Interviewer: The starting design is a nanobody against the phosphocarrier protein HPr from Bacillales.

Target: MVEKIYTITSGSGLHTRPSTLLVNTITSFTSEVFIEYKNKQINLKSIIGVMSLGIPEGAKVKVTAEGYDSVQVIESIDMVMQQEGLGVW

Starting nanobody: QVQLVESGGGLVQAGDSLTLSCAASGRTISDYNLGWFRQHPGKEREFVASIERGSGRTYYADSVKGRFTISRDDVKNMVYLQMNSLKPEDTAVYYCAAERREYIGGRLIPEIYWGQGTQVTVSS

Co-folded model of the target and the binder:
Amino acid sequence: MVEKIYTITSGSGLHTRPSTLLVNTITSFTSEVFIEYKNKQINLKSIIGVMSLGIPEGAKVKVTAEGYDSVQVIESIDMVMQQEGLGVW
Amino acid sequence: QVQLVESGGGLVQAGDSLTLSCAASGRTISDYNLGWFRQHPGKEREFVASIERGSGRTYYADSVKGRFTISRDDVKNMVYLQMNSLKPEDTAVYYCAAERREYIGGRLIPEIYWGQGTQVTVSS
């Protein structure tokens, strides 16, 4: 199990486009991947799921990856967070 | 692919109830996660409610919890949003959404599909 906390910097938080980018980045990995905000945890492989958290700009979120490729999941999230300006850590 | 058409919007008074319907065609909704979103003037679409495929587990935005109820009828291929105790703040265009993994460019990735929306206006 690998986990990491990000601060969301995307201007409207994780609205439709950032949520889609994040989900699509990790959807093909075999690990189970979750995102948590305010003690609510949701499957990070569902766009509707991520949007349901209502994550605003400035929010701290915890990503948890469990599986054989869990390190690669976190590395891929780091890359998209940086490349797309979605968050910092 | 799946097509979604919302209906049931209109002008109502604060405190009233209204039921939105979303008719799906082209695909059965049984394989889809389903949701309702809304868009206030000049703002991004925001999450209202969702219901998972299979489990039927539901989720609600804090602003509507206890007042709104999402449901699905996989036999009739319909999604519903029951809206009770409506407030002026609920005024928005409401969109039905369906999400499923699709085979695109040799990969299986999640795609989300939207209806055209239905206007709900709640006067004080």
């Amino acid at each position: 199990m690998v986990e990491k906390i990000y601060t969301i910097t995307s201007g409207s938080g994780l609205h439709t486009r950032p949520s889609t980018l994040l989900v699509n980045t990790i959807t093909s990995f075999t690990s189970e991947v979750f995102i948590e905000y305010k003690n609510k945890q949701i499957n990070l492989k569902s766009i509707i799921g991520v949007m349901s958290l209502g994550i605003p700009e400035g929010a701290k979120v915890k990503v948890t990856a469990e599986g054989y490729d869990s390190v690669q999941v976190i590395e891929s999230i780091d890359m998209v967070m940086q490349q797309e300006g979605l968050g910092v850590w | 692919q799946v097509q979604l058409v919302e209906s049931g919007g209109g002008l109502v008074q604060a405190g009233d109830s209204l039921t939105l319907s979303c008719a799906a065609s082209g695909r059965t909704i049984s394989d889809y996660n389903l949701g309702w979103f809304r868009q206030h003037p000049g703002k991004e679409r925001e999450f209202v409610a969702s219901i998972e495929r299979g489990s039927g587990r539901t989720y609600y935005a804090d602003s509507v919890k206890g007042r709104f109820t999402i449901s699905r009828d996989d036999v009739k291929n319909m999604v519903y949003l029951q809206m009770n105790s409506l407030k002026p703040e609920d005024t928005a265009v409401y969109y039905c959404a369906a999400e499923r993994r699709e085979y695109i460019g040799g990969r299986l990735i999640p795609e989300i599909y939207w209806g055209q929306g239905t206007q709900v206006t709640v006067s004080s």

How does it sit?

Designer: Every structure and outcome here is a computer prediction, with nothing measured in a lab. Numbering runs sequentially along each chain, not by an antibody scheme.

The nanobody uses mainly its framework and CDR3. In the framework, F37 rests on target I48 and M51, F47 meets target M51 and S52, and D62 forms a salt bridge with target K40. Y59 in CDR2 touches target I42. In CDR3, E99 lies along target S46, I47 and I48, hydrogen bonding to the serine and both isoleucine backbones. Binder R101 and R107 hydrogen bond to target T27 and S28 respectively, P110 covers target V23, T27 and I47, and I112 leans on target I48.

Interviewer: What does R to L at position 101 do?

Designer: It removes the hydrogen bond to target T27. The design scores about level with the start and is not kept. Leucine settles against target N43 and S46 in a shifted pose, gaining framework contacts with target T16 and R17 but losing the K40 salt bridge. These changes may offset each other.

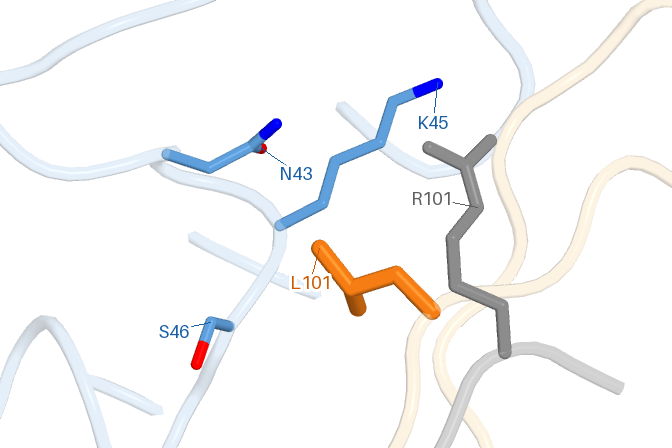
R to L at position 101 near target N43, K45 and S46, the old binder overlaid on the new pose, with the old side chain gray, the new orange and target residues blue. The close-ups each come from a single predicted structure, whose polar contacts are dashed; some don't hold up in repeat predictions, and the text doesn't count them.

Interviewer: And L to I at position 34 with I to T at position 109?

Designer: L34 in CDR1 grazes target I48, and I109 in CDR3 has no consistent contact. The prediction hardly moves, so the start stays. Isoleucine still grazes I48 and threonine only brushes target N24, probably too lightly to matter.

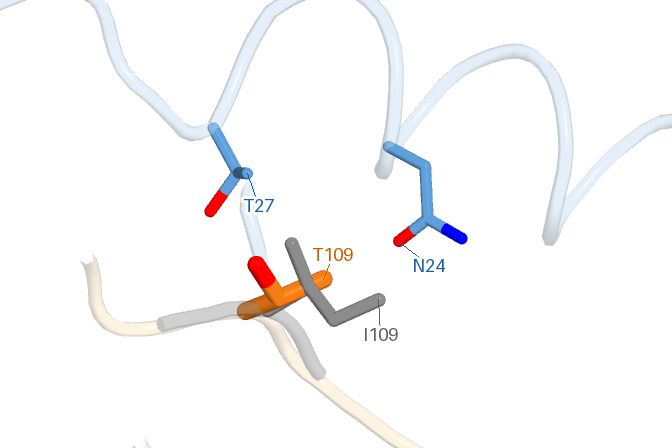
I to T at position 109, with target N24 and T27.

Interviewer: What about R to Y at position 101?

Designer: Again the arginine bonded to target T27 goes. This scores about the same and is set aside. Tyrosine lies against target K45 and hydrogen bonds to its backbone, while binder E99 loses its bond to the target I48 backbone, apparently an even trade.

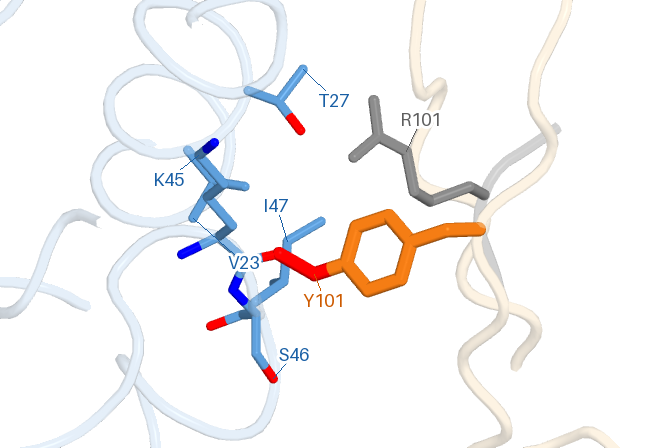
R to Y at position 101, with target T27, K45 and S46.

Interviewer: How about S to N at position 50 with I to L at position 109?

Designer: S50 in CDR2 only skims target I48, and I109 has no settled partner. There is no clear gain or loss, and neither mutation is kept. Asparagine now rests on target I48 and leucine on target N24, so added contact alone need not improve a design.

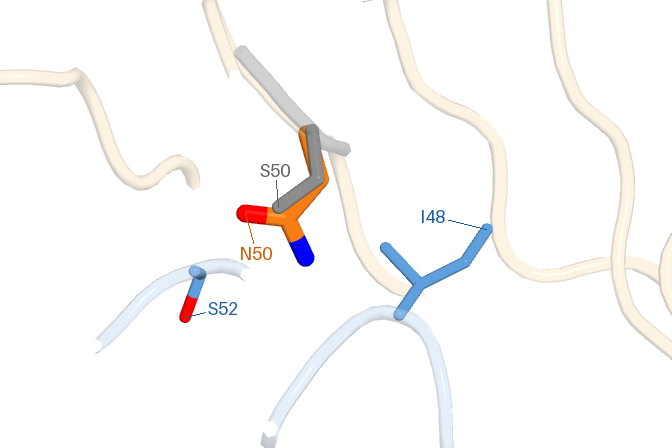
S to N at position 50, with target I48 and S52.

Interviewer: What comes of Y to V at position 59 with E to S at position 99?

Designer: Y59 touches target I42, and E99 hydrogen bonds along target S46 to I48. The design scores below the start. Valine just reaches target S52, and serine touches target I48 without those bonds. A carboxylate suits the exposed backbone NH groups at the beginning of a helix, so losing it is a plausible cause, though losing the tyrosine may contribute.

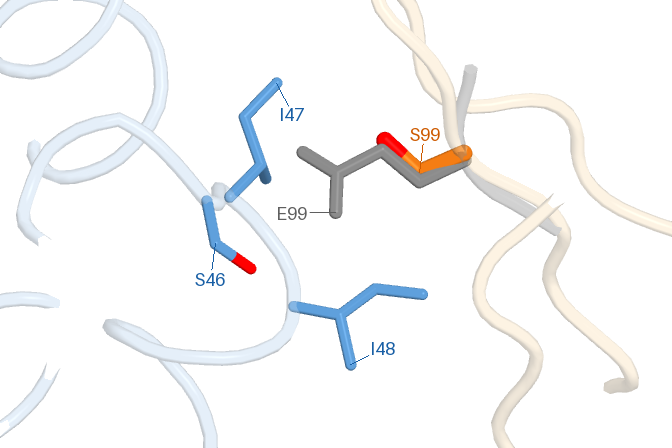
E to S at position 99, with target S46, I47 and I48.

Interviewer: And E to Y at position 99 with R to H at position 107?

Designer: These replace the same glutamate and the arginine bonded to target S28. The predicted loss is large, with no reliable placement of the nanobody. Both designs lacking E99 fall, which suggests it matters, but neither changes it alone.

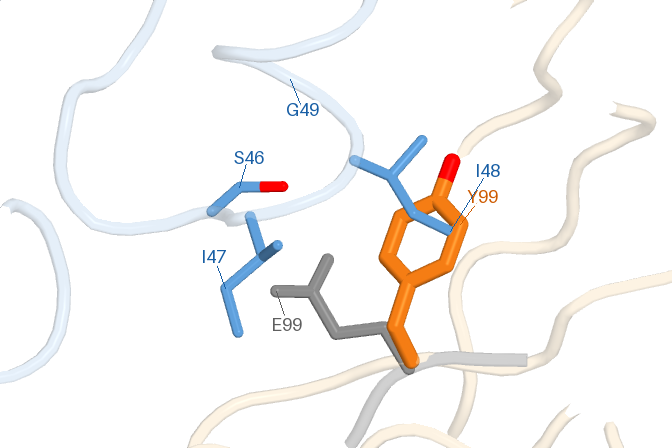
E to Y at position 99, overlaid on the earlier pose, with target S46, I47, I48 and G49.

Interviewer: What happens with I to R at position 112?

Designer: This CDR3 isoleucine leans on target I48. The design scores far below the start, and its pose is too uncertain to read. A long, charged side chain probably fits poorly against that hydrophobic surface.

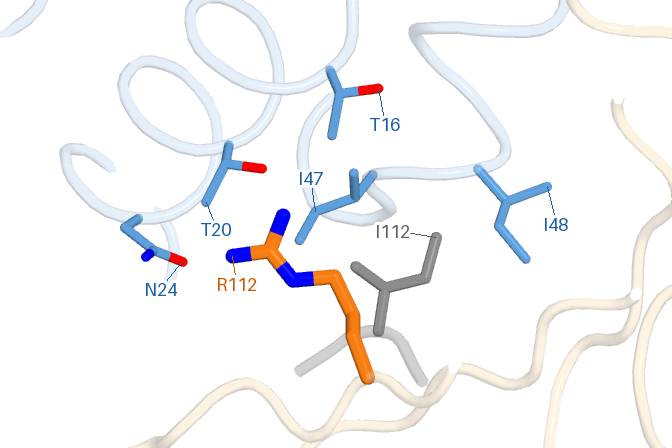
I to R at position 112, overlaid on the earlier pose, with target T20, I47 and I48.

Interviewer: And L to R at position 34 with A to G at position 97?

Designer: L34 and A97, at the base of CDR3, both lightly touch target I48. The result is a predicted loss. Their replacements touch it just as lightly, while binder R101 leaves target T27 for K45. The contacts explain little, though a new charge or a more flexible backbone might unsettle the loop's support.

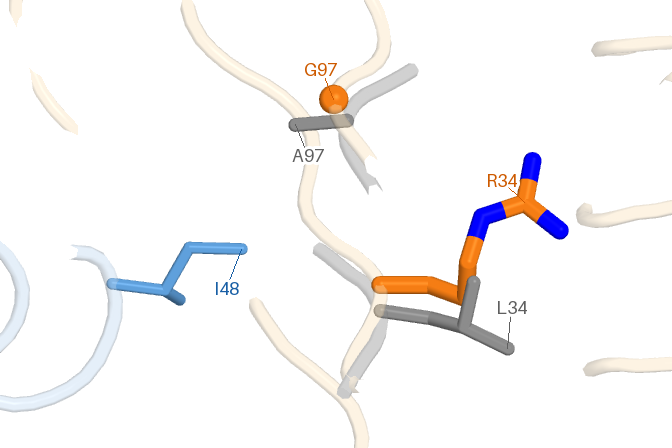
L to R at position 34 and A to G at position 97, with target I48.

Interviewer: What about N to D at position 33 with P to K at position 110?

Designer: N33 in CDR1 skims target S46 and I48, and P110 covers target V23, T27 and I47. This scores above the start and becomes the best design so far, carrying both mutations forward.

Lysine keeps proline's contacts and hydrogen bonds to the target K45 backbone, while its own backbone bonds to target N24. Proline has no backbone NH, so replacing it may permit that bond. Aspartate only grazes target I48. Elsewhere, binder L108 and W114 gain contact with target T27 and M51 respectively, while hydrogen bonds to target S46 and T27 disappear. Position 110 looks the likelier cause, but the two mutations are not separated.

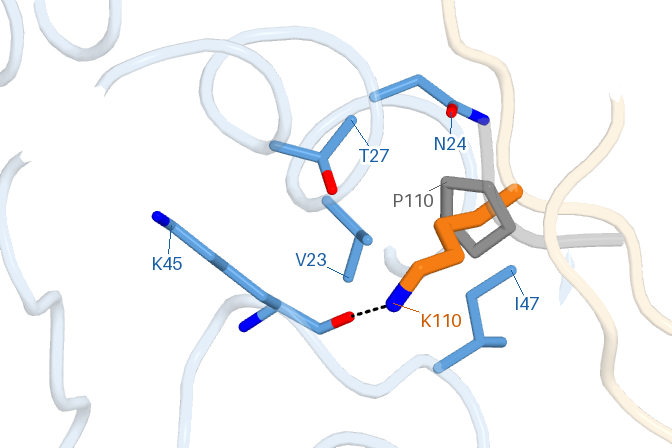
P to K at position 110, with target V23, N24, T27, K45 and I47.

Interviewer: What does T to S at position 28 do?

Designer: This CDR1 threonine has no regular contact with HPr. The design scores level with the best design so far and is not kept. Serine makes no lasting contact either, and binder L108 slips off target T27 at no apparent cost.

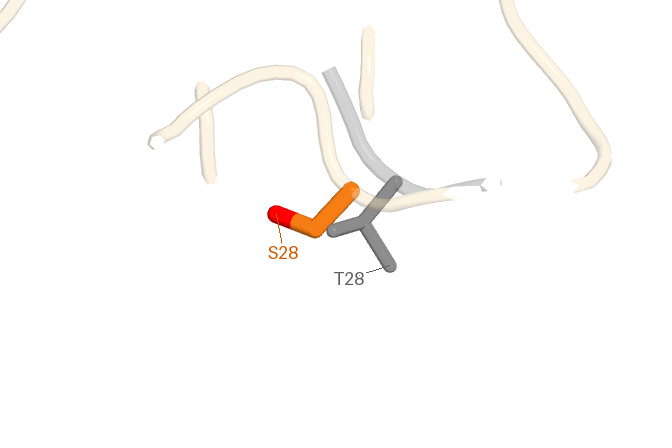
T to S at position 28, with no target residue near enough to draw.

Interviewer: And I to N at position 109?

Designer: The isoleucine now brushes target N24. Replacing it brings a large predicted loss. Asparagine finds no stable partner and the pose shifts, losing both hydrogen bonds of binder K110 and the salt bridge to target K40. Threonine is tolerated here in an earlier design, so polarity alone is a doubtful explanation. Asparagine may favor a different loop shape.

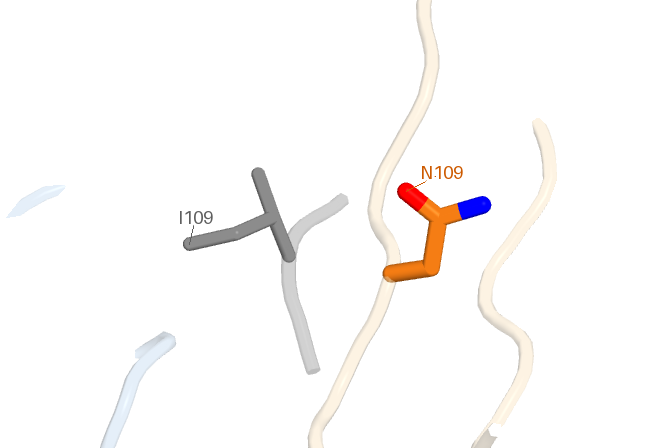
I to N at position 109, the old binder overlaid on the new pose, with no target residue near enough to draw.

Interviewer: How about T to S at position 28 with I to L at position 109?

Designer: Binder T28 sits off the interface, and I109 just reaches target N24. The pair gives a predicted gain, and both are carried forward. Serine stays out of contact, while leucine lies against target N24 and binder L108 and K110 let go of target T27.

Since the serine alone changes little, leucine probably accounts for the gain, perhaps because branching farther from the backbone fits N24 better. It brings no gain earlier, alongside N50 and with P110 still present, so its value seems to depend on context.

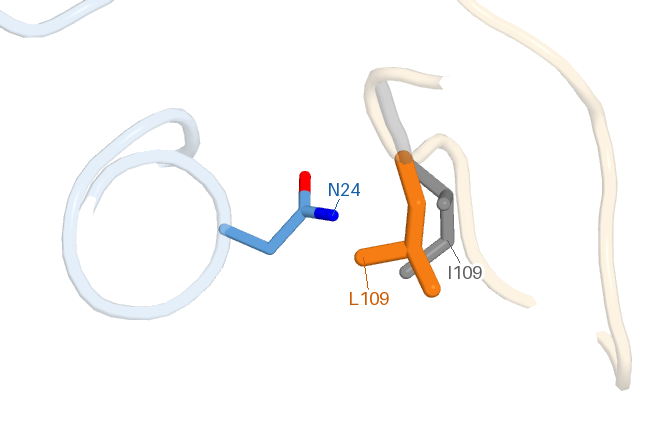
I to L at position 109, with target N24.

Interviewer: What of G to E at position 35 with L to F at position 109?

Designer: G35 in CDR1 skims target I48, and L109 rests on target N24. This scores far below the best design so far, leaving no trustworthy pose. Glutamate may force bulk and charge beside I48, or phenylalanine may be too large for its site.

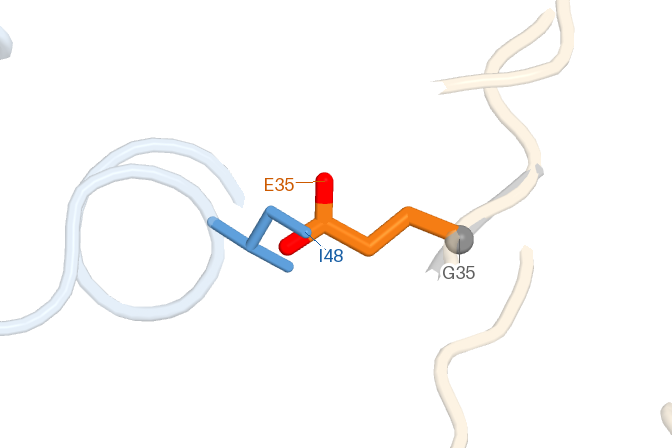
G to E at position 35, overlaid on the earlier pose, with target I48.

Interviewer: And L to M at position 34?

Designer: The leucine has marginal contact with target I48. The outcome is essentially unchanged, so leucine stays. Methionine is equally marginal, and together with the earlier isoleucine it suggests that similar hydrophobic residues are interchangeable here.

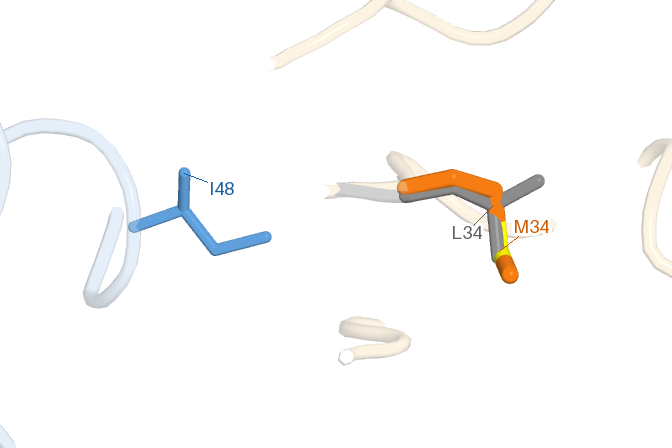
L to M at position 34, with target I48.

Interviewer: What happens with K to A at position 110?

Designer: Lysine touches target V23 and I47 and hydrogen bonds to target N24 and K45. The design scores above the best design so far and replaces it. Alanine retains the I47 contact and its backbone bond to N24, giving up the rest. The useful features therefore seem to be the backbone and a small hydrophobic contact, while holding a flexible, charged lysine in place may cost more than it returns.

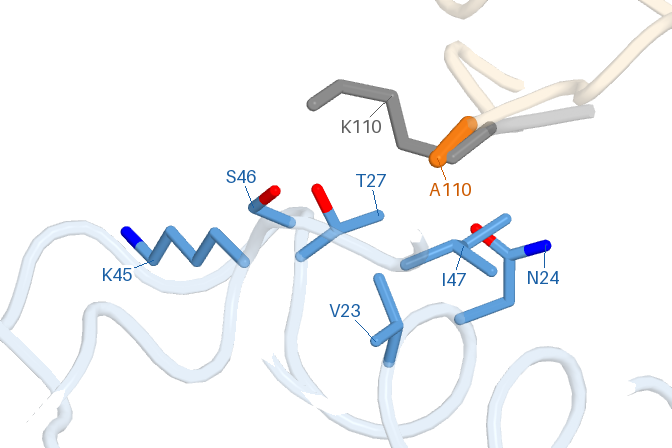
K to A at position 110, with target V23, N24, K45 and I47.

Interviewer: And D to E at position 33?

Designer: Aspartate sits at the fringe of target I48. The design scores about the same, and aspartate remains. Glutamate keeps the charge and the faint contact. Binder E99 regains its bond to target S46 and I112 its contact with target I48, but framework contacts with target S12 and M51 go, possibly balancing out.

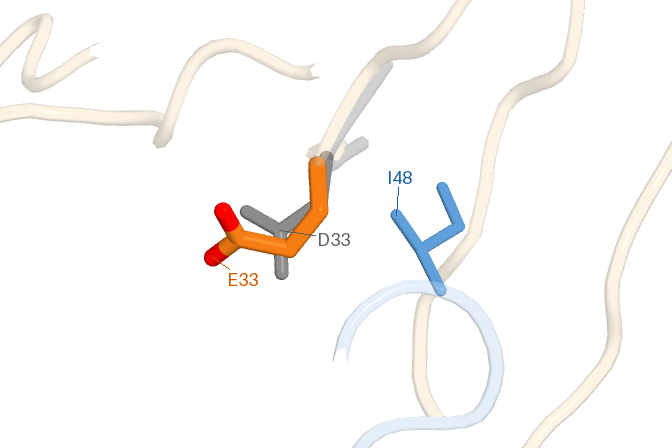
D to E at position 33, with target I48.

Interviewer: What about D to E at position 33 with I to R at position 112?

Designer: D33 grazes target I48, and I112 now rests on target I47. There is a large predicted loss, with no dependable pose. The glutamate alone is neutral and the arginine alone is damaging earlier, so arginine beside the target's isoleucines is the likely cause.

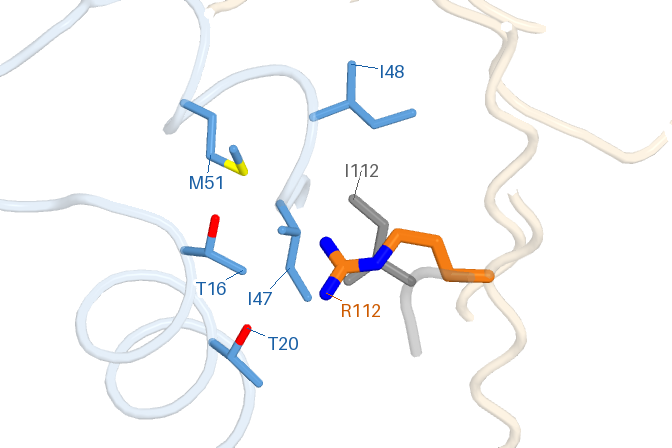
I to R at position 112, with target I47, I48 and M51.

Interviewer: And G to H at position 56 with R to L at position 101?

Designer: G56 in CDR2 has no consistent contact, while R101 now bonds to the target T27 backbone. This scores far below the best design so far. Histidine finds no partner, and leucine meets target N43 and K45. The pose shifts, adding framework contacts with target T16 and R17 and breaking the K40 salt bridge. A similar shift is harmless in the starting design, so either the improved interface has more to lose or histidine contributes.

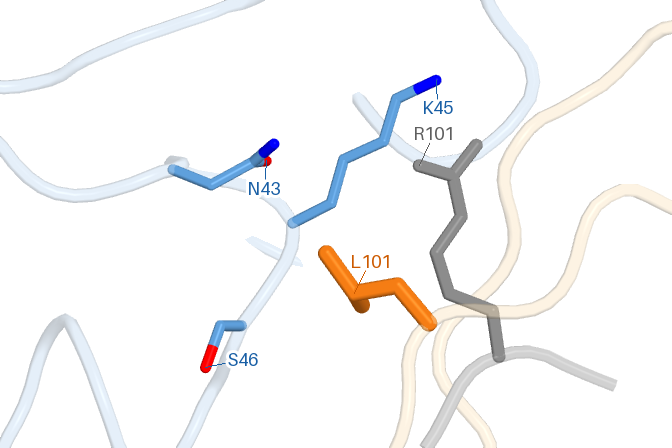
R to L at position 101, the old binder overlaid on the new pose, with target N43, K45 and S46.

Interviewer: Which design is best overall?

Designer: The one with T to S at position 28, N to D at position 33, I to L at position 109 and P to A at position 110. It scores far above the start, and its interface is confidently predicted.

Final nanobody: QVQLVESGGGLVQAGDSLTLSCAASGRSISDYDLGWFRQHPGKEREFVASIERGSGRTYYADSVKGRFTISRDDVKNMVYLQMNSLKPEDTAVYYCAAERREYIGGRLLAEIYWGQGTQVTVSS

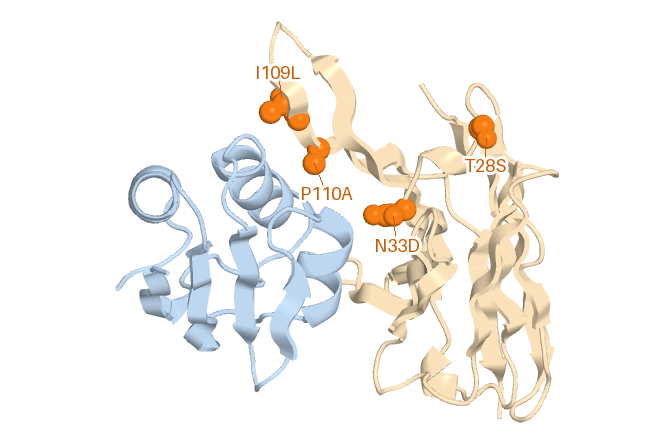
The final complex, with the target pale blue, the binder pale orange and side chains that differ from the start as orange spheres.

Interviewer: What does this target want from a binder?

Designer: The predictions favor hydrophobic cover for target I47, I48 and M51, supplied by binder F37, I112 and W114, with F47 beside them on target S52. They favor glutamate at binder position 99 to bond with the target backbone, leucine at 109 against target N24, and a small residue at 110 whose backbone can bond to that same asparagine. At the edges, binder D62 pairs with target K40, E44 meets target S12 and H15, and R101 reaches the target T27 backbone.

They argue most directly against arginine at binder position 112 and asparagine at 109. Less certainly, because those mutations come in pairs, they discourage replacing E99, putting charge at 34 or 35, or placing leucine at 101 in the improved design.